Mutating a nanobody against a streptococcal DUF1828 protein

The target, a DUF1828 domain-containing protein from Streptococcus: MENKILYELPMFSALLSVSPEVEFKGRDVNITLRGYDDDDNFYIVILKFYGVFEFRKTYSHFANHGKAYDRVLEIINSDRLQQLKLNNRQLFNVLQNSSTPLRHFNLLLDSYDTYNIICSGFEVIDDGFG

The starting nanobody, numbered sequentially: QVQLVESGGGLVQAGGSLRLSCAASGSISYVLLMGWYRQAPGKQREVVATSWNYVPPQYADSVKGRFTISRDNDKNTVDLQMNNLKPEDTADYYCRARVIDDDGDSYDYWGQGTQVTVSS

Predicted complex (target, then binder):
Amino acid sequence: MENKILYELPMFSALLSVSPEVEFKGRDVNITLRGYDDDDNFYIVILKFYGVFEFRKTYSHFANHGKAYDRVLEIINSDRLQQLKLNNRQLFNVLQNSSTPLRHFNLLLDSYDTYNIICSGFEVIDDGFG
Amino acid sequence: QVQLVESGGGLVQAGGSLRLSCAASGSISYVLLMGWYRQAPGKQREVVATSWNYVPPQYADSVKGRFTISRDNDKNTVDLQMNNLKPEDTADYYCRARVIDDDGDSYDYWGQGTQVTVSS
């Protein structure tokens, strides 16, 4: 697998205290996660995705992902990016030749949702490393 | 198994600078995160700065603009350059590394700490 592990959550997504909070701010999306690790330490993490062109939330956890849970991945050779290119080649080429080309990020939360986000980049605010 | 050893702590006057260094050794596969944390007497441990492989470094608000984290993946070291030090920066400073093993499992390792004292 060629996907890159960019970040790993400090809490278990199966132990979130509340459902993930998704906030849309113009072309940006924030996902706020609040929950516990195995030692009952509490964490708050904000994942900030910039320049969002597509935000997909899938209400399914049936796929077996092995070690993919609780990680932000960048999808290398994304089928979705290829589909966007085929749908509008001119726009796609302009975006990919810019200073902020589109990238495909994946976040898999156990017992909640899977997120697939096409955007320019992301940033993490993490207040509770251990 | 991984061992972390910090160095560079000490006594410094307010406005001064220190550079902390942390070296990781042992069975090192993939280091996802290296970072610095601190704990002042009677307070909870707090994050100071973190360095991820593919994500820009993150800093606590209280140290932004004064502290710089840098990481050398070839040497498995992480440094913290601390400038314009204030008495509030007095604390034990701890190095952390999160390592992903060949099976994809993650493990956290911590150093023993190094004391920084900033006199007024």
């Amino acid at each position: 697998m060629e996907n890159k592990i960019l970040y790993e959550l400090p809490m278990f997504s199966a132990l979130l205290s509340v459902s993930p909070e998704v906030e849309f701010k113009g072309r940006d999306v924030n996902i706020t996660l609040r929950g516990y690790d195995d030692d009952d330490n509490f964490y708050i993490v904000i994942l900030k995705f910039y320049g969002v062109f597509e935000f997909r939330k899938t209400y399914s956890h049936f796929a077996n992902h092995g070690k993919a849970y609780d990680r932000v991945l960048e999808i290398i050779n994304s089928d979705r990016l290829q589909q966007l290119k085929l749908n509008n080649r001119q726009l796609f080429n302009v975006l990919q030749n810019s200073s902020t080309p589109l990238r495909h990020f994946n976040l898999l939360l156990d017992s909640y949702d899977t997120y697939n986000i096409i955007c320019s980049g992301f940033e993490v605010i993490d207040d509770g490393f251990g | 198994q991984v061992q972390l050893v910090e160095s560079g702590g000490g006594l410094v006057q307010a406005g001064g600078s220190l550079r902390l260094s942390c070296a990781a050794s042992g069975s090192i596969s993939y280091v996802l995160l290296m970072g610095w944390y601190r704990q002042a007497p009677g307070k909870q441990r707090e994050v100071v700065a973190t360095s991820w492989n593919y994500v820009p470094p993150q800093y606590a608000d209280s140290v932004k603009g004064r502290f710089t984290i840098s990481r050398d993946n070839d040497k498995n070291t992480v440094d913290l350059q601390m400038n314009n030090l204030k008495p509030e920066d007095t604390a034990d400073y701890y190095c952390r590394a999160r390592v992903i093993d060949d099976d994809g499992d993650s493990y956290d390792y911590w150093g023993q700490g190094t004391q920084v004292t900033v006199s007024s």

The site takes in the target's strand residues Lys4 to Glu8 and Phe122 to Ile125, the loop from Asp126 to Gly130, and the charged Lys67, Arg71, Glu74 and Arg103. All structures and binding outcomes here come from a model, and none is measured. Each mutant is built on the best design so far, the incumbent, and compared with it.

Would R98W with G104R hurt how the binder sticks to the target?

Prediction: Yes, it should hurt. In the incumbent's CDR3, Arg98 forms a salt bridge with target Glu8, and Gly104 makes a backbone hydrogen bond to target Arg71. The mutant cannot be placed reliably. Losing the bridge or adding positive charge near target Lys67 could each be responsible.

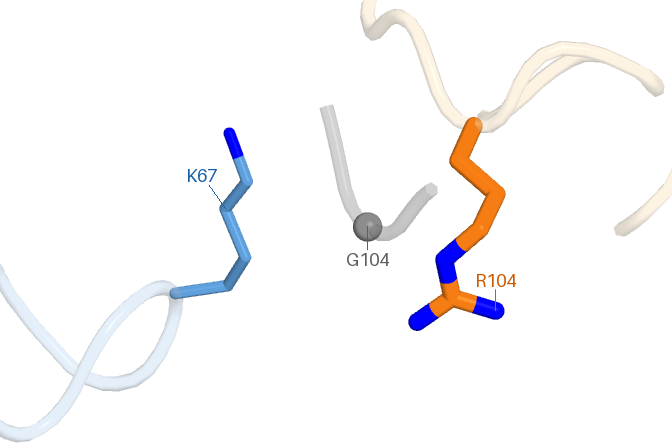
G104R overlaid on the incumbent's pose near Lys67, with the old side chain gray, the new orange and target residues blue. Throughout, dashed lines are the polar contacts of just the one model drawn; only those that persist from model to model count as bonds in the text.

True or false: a mutant with W52R and S106T would outperform the incumbent.

Prediction: False, it would underperform. The binder's Trp52, in CDR2, lies against target Tyr7, while Ser106, in CDR3, hydrogen-bonds to target Glu8. No dependable pose emerges. Arginine may replace the aromatic surface poorly, though the threonine could also contribute.

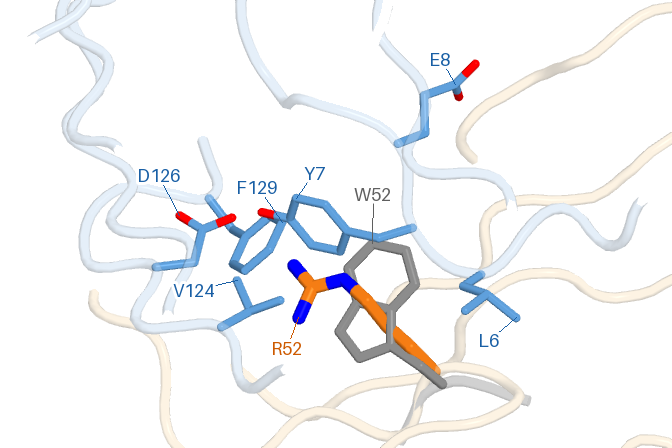
W52R overlaid on the incumbent's pose, near target Tyr7 and Glu8.

Will L32W let the binder engage the target more strongly?

Prediction: No, less strongly. Leu32, in CDR1, nestles against target Ile5 and Leu6. With tryptophan the pose becomes uncertain, perhaps because the ring is too bulky.

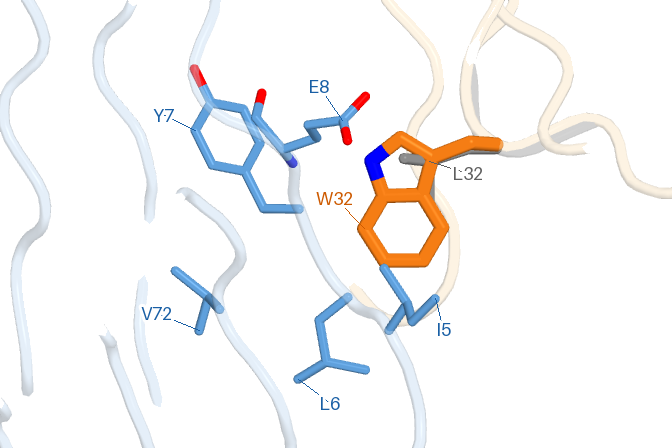
L32W overlaid on the incumbent's pose, near target Ile5 and Leu6.

Is my colleague right that V55L with G104Q binds more poorly than the incumbent?

Prediction: No, it should bind far more strongly. In CDR2, Leu55 keeps valine's contacts with target Leu6 and Phe122. Gln104 retains the backbone bond to target Arg71 and adds packing against target Lys67, while the binder's Trp52 gains target Glu8. Larger side chains may fill the interface better, but neither mutation can be credited alone. This mutant becomes the incumbent.

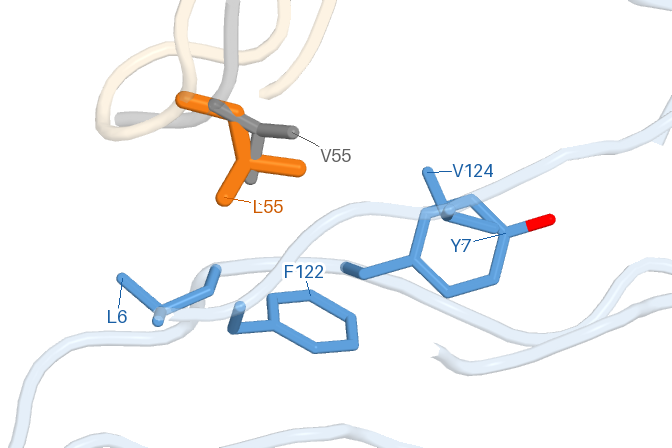
V55L beside target Leu6, Tyr7, Phe122 and Val124.

Assume D105I is introduced. Does binding drop?

Prediction: No, it stays about level. Asp105, in CDR3, forms a salt bridge with target Lys67, whereas isoleucine finds no lasting partner. New contacts may compensate, including hydrogen bonds from the binder's Arg96 to the target's Phe129 backbone and from Ser106 to target Arg71. The incumbent stays.

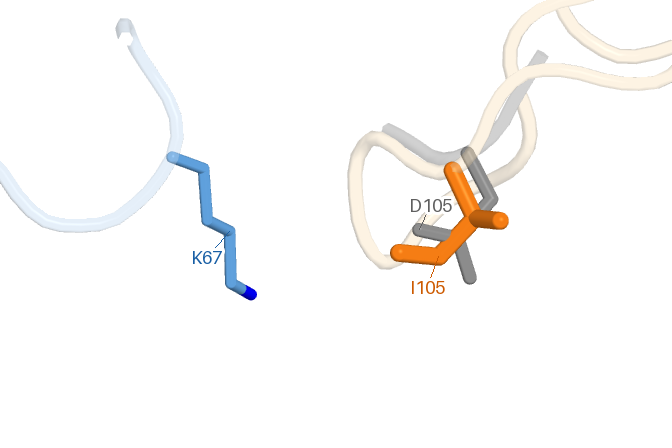
D105I beside target Lys67.

Would I100W hurt binding?

Prediction: Yes, it is expected to hurt. Ile100, in CDR3, only grazes target Arg71. Tryptophan rests against both Arg71 and target Ile5, and further contacts appear elsewhere, so the contacts do not explain the loss.

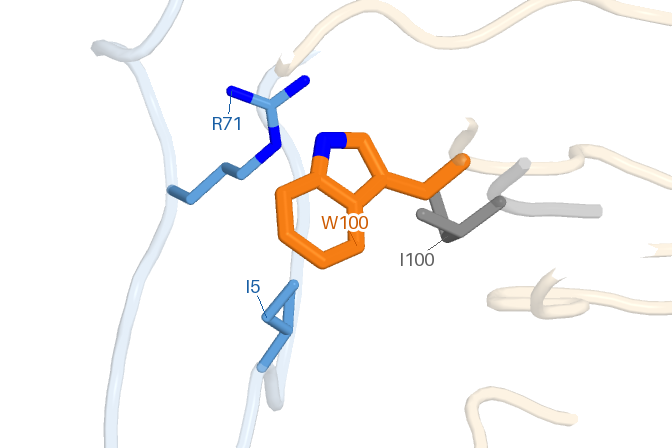
I100W beside target Ile5 and Arg71.

True or false: L32F would outperform the incumbent.

Prediction: False, it would fall far short. The binder's Leu32 sits against target Ile5, and phenylalanine leaves no trustworthy pose. Both aromatics tried here fare worse, suggesting a space suited to a smaller, aliphatic side chain.

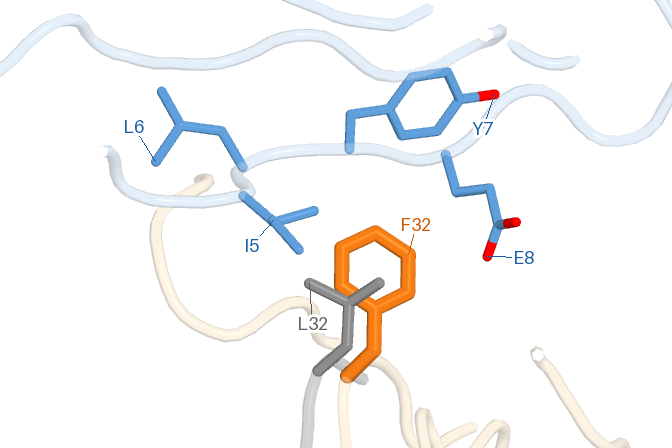
L32F beside target Ile5 through Glu8.

Will Q104E let the binder engage more strongly?

Prediction: No, about as strongly. Glutamate keeps glutamine's packing against target Lys67 and its backbone bond to target Arg71. The negative charge brings no evident benefit despite these positive neighbors, and Gln104 is retained.

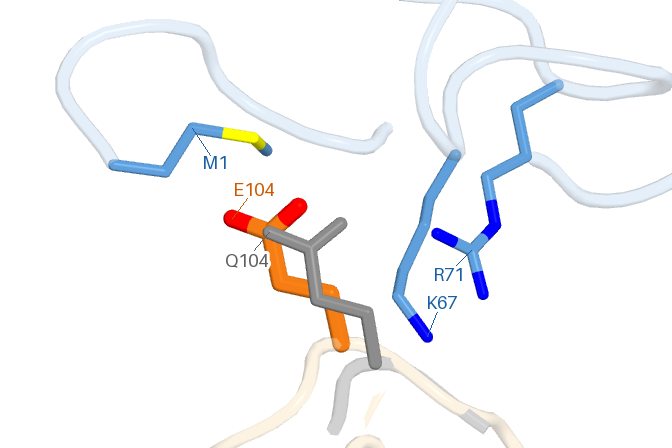
Q104E with target Met1, Lys67 and Arg71.

Is it true, as my colleague thinks, that R96N binds more poorly?

Prediction: Yes, it should bind far more poorly. Arg96, in CDR3, hydrogen-bonds to the backbone of target Gly128 and Gly130. Asparagine, probably too short to reach, holds no stable contact. The salt bridge from the binder's Asp105 to target Lys67 also disappears.

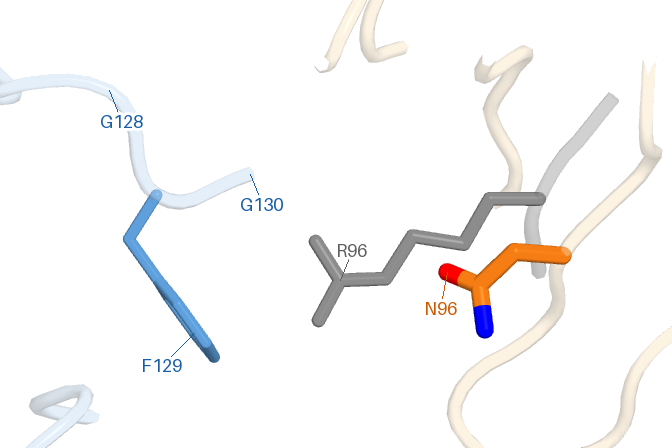
R96N beside target Gly128, Phe129 and Gly130.

Suppose Y30R and L55F are introduced. Does binding drop?

Prediction: Yes, sharply. Tyr30, in CDR1, only brushes target Ile5, while Leu55 lies against target Leu6 and Phe122. The mutant has no reliable pose. Phenylalanine might crowd that hydrophobic patch, but its effect cannot be separated from the arginine's.

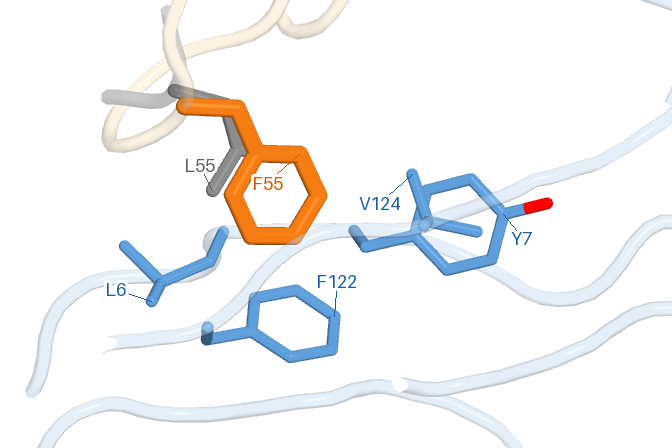
L55F overlaid on the incumbent's pose, near target Leu6 and Phe122.

Would W52M with Y54Q hurt binding?

Prediction: Yes, it should hurt greatly. In CDR2, Trp52 covers target Tyr7 and Glu8, and Tyr54 leans on target Lys4 and Leu6. The model cannot place the mutant with confidence. Lost packing is a plausible cause, though either mutation could dominate.

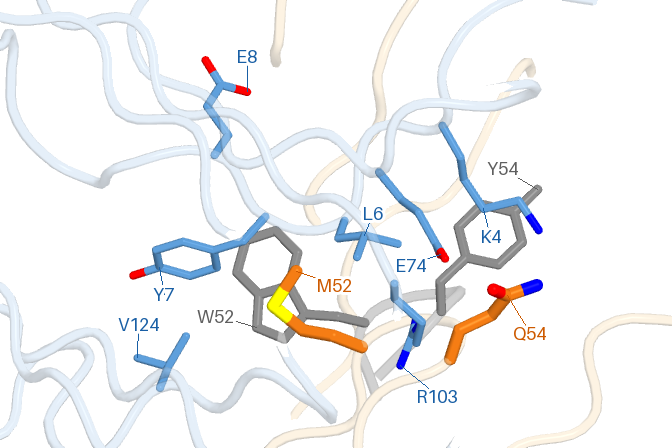
W52M and Y54Q near target Lys4, Leu6, Tyr7 and Glu8.

True or false: N53S would outperform the incumbent.

Prediction: True, it would. Neither asparagine nor serine at this CDR2 position touches the target consistently. Elsewhere, the binder's Leu32, Val47 and Ile100 gain contact with target Glu8, Phe129 and Ile5, respectively, while Leu55 loses target Leu6. The benefit may be indirect, with the smaller residue letting the loop settle differently. This mutant becomes the incumbent.

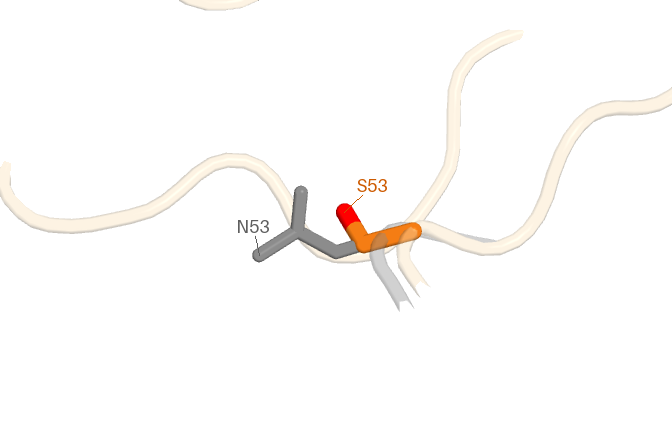
N53S, with no target residue close enough to be drawn.

Will Y54T let the binder engage more strongly?

Prediction: No, far less strongly. Threonine still meets target Lys4 and Leu6, as tyrosine does, but the binder's Trp52 loses target Glu8 and Ile100 loses target Ile5. Threonine may give up tyrosine's broad surface without supplying a compensating interaction.

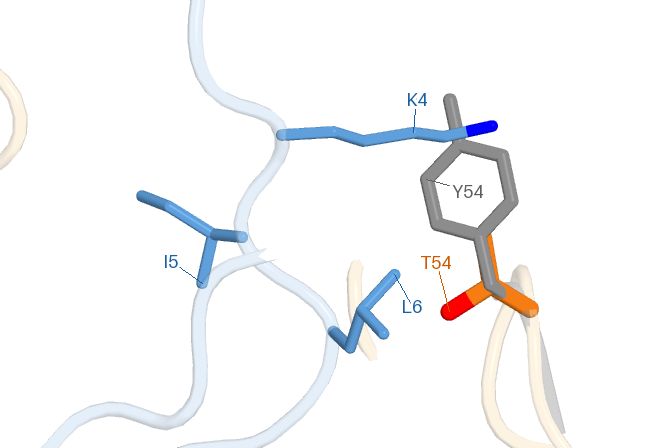
Y54T beside target Lys4, Ile5 and Leu6.

My colleague thinks W52F with L55V binds more poorly than the incumbent. Is that so?

Prediction: Yes, the expected loss is large. The binder's Trp52 lies against target Tyr7 and Glu8, and Leu55 against target Tyr7 and Phe122. With both side chains smaller, the pose is uncertain. They may underfill the patch, though neither change is tested alone.

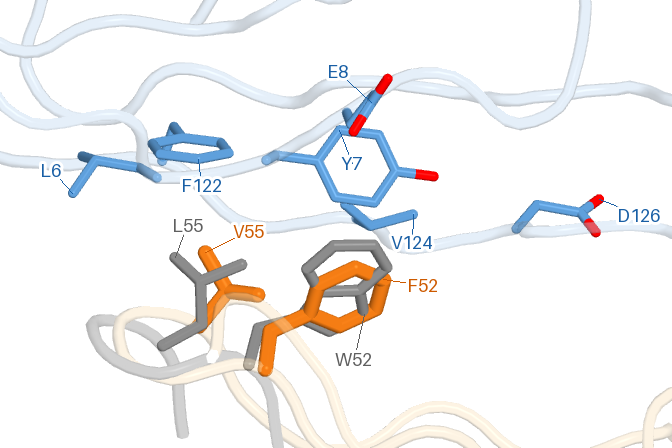
W52F and L55V near target Tyr7, Glu8 and Phe122.

Assume Y54D is introduced. Does binding drop?

Prediction: No, it rises. Aspartate trades tyrosine's packing on target Lys4 and Leu6 for a salt bridge with target Arg103, despite the like charge of target Glu74 nearby. The binder's Ser53 now touches target Leu6 and hydrogen-bonds to its backbone, and Tyr30 gains packing on target Ile5, while framework Tyr37 stops packing against target Gly128. The bridge, which threonine cannot form, may explain the gain. This mutant becomes the incumbent.

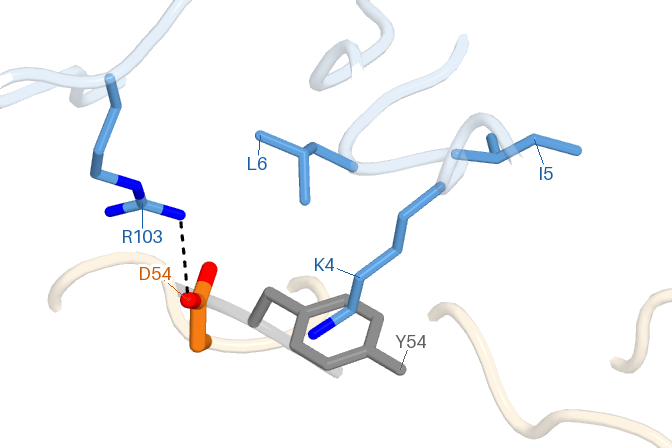
Y54D with target Lys4, Ile5, Leu6 and Arg103.

The best design overall carries N53S, Y54D, V55L and G104Q. Its interface is modelled with confidence, and it is predicted to bind far better than the start.

Final sequence: QVQLVESGGGLVQAGGSLRLSCAASGSISYVLLMGWYRQAPGKQREVVATSWSDLPPQYADSVKGRFTISRDNDKNTVDLQMNNLKPEDTADYYCRARVIDDDQDSYDYWGQGTQVTVSS

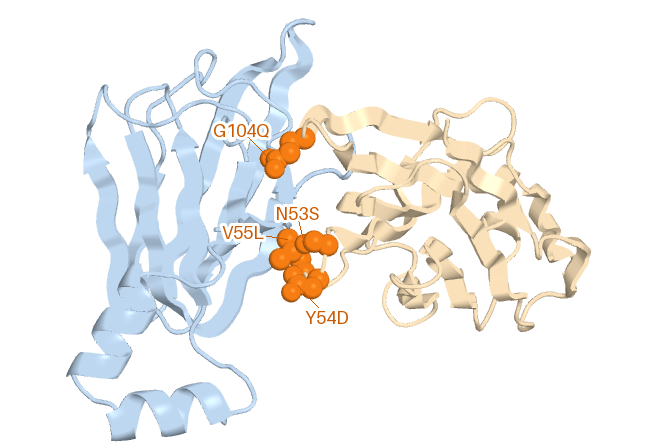
The final complex, with the target pale blue, the binder pale orange and side chains differing from the start as orange spheres.

What does this target want from a binder? The predictions favor close-fitting hydrophobic side chains: Leu32 against target Ile5 and Leu6, Trp52 over target Tyr7, and Leu55 on target Phe122, although positions 52 and 55 change only in double mutants. Around these, they favor a long hydrogen-bond donor, Arg96, for the target's Gly128 and Gly130 backbone, a small Ser53, and an acidic Asp54 facing target Arg103. The binder's Arg98 and Ser106 hold target Glu8, though neither is tested alone. Glutamine and glutamate serve comparably at binder position 104, and the Asp105 salt bridge appears dispensable.

The predictions argue against aromatics at binder position 32, tryptophan at 100, asparagine at 96 and threonine at 54. Every mutant that replaces Trp52 is also predicted to bind worse.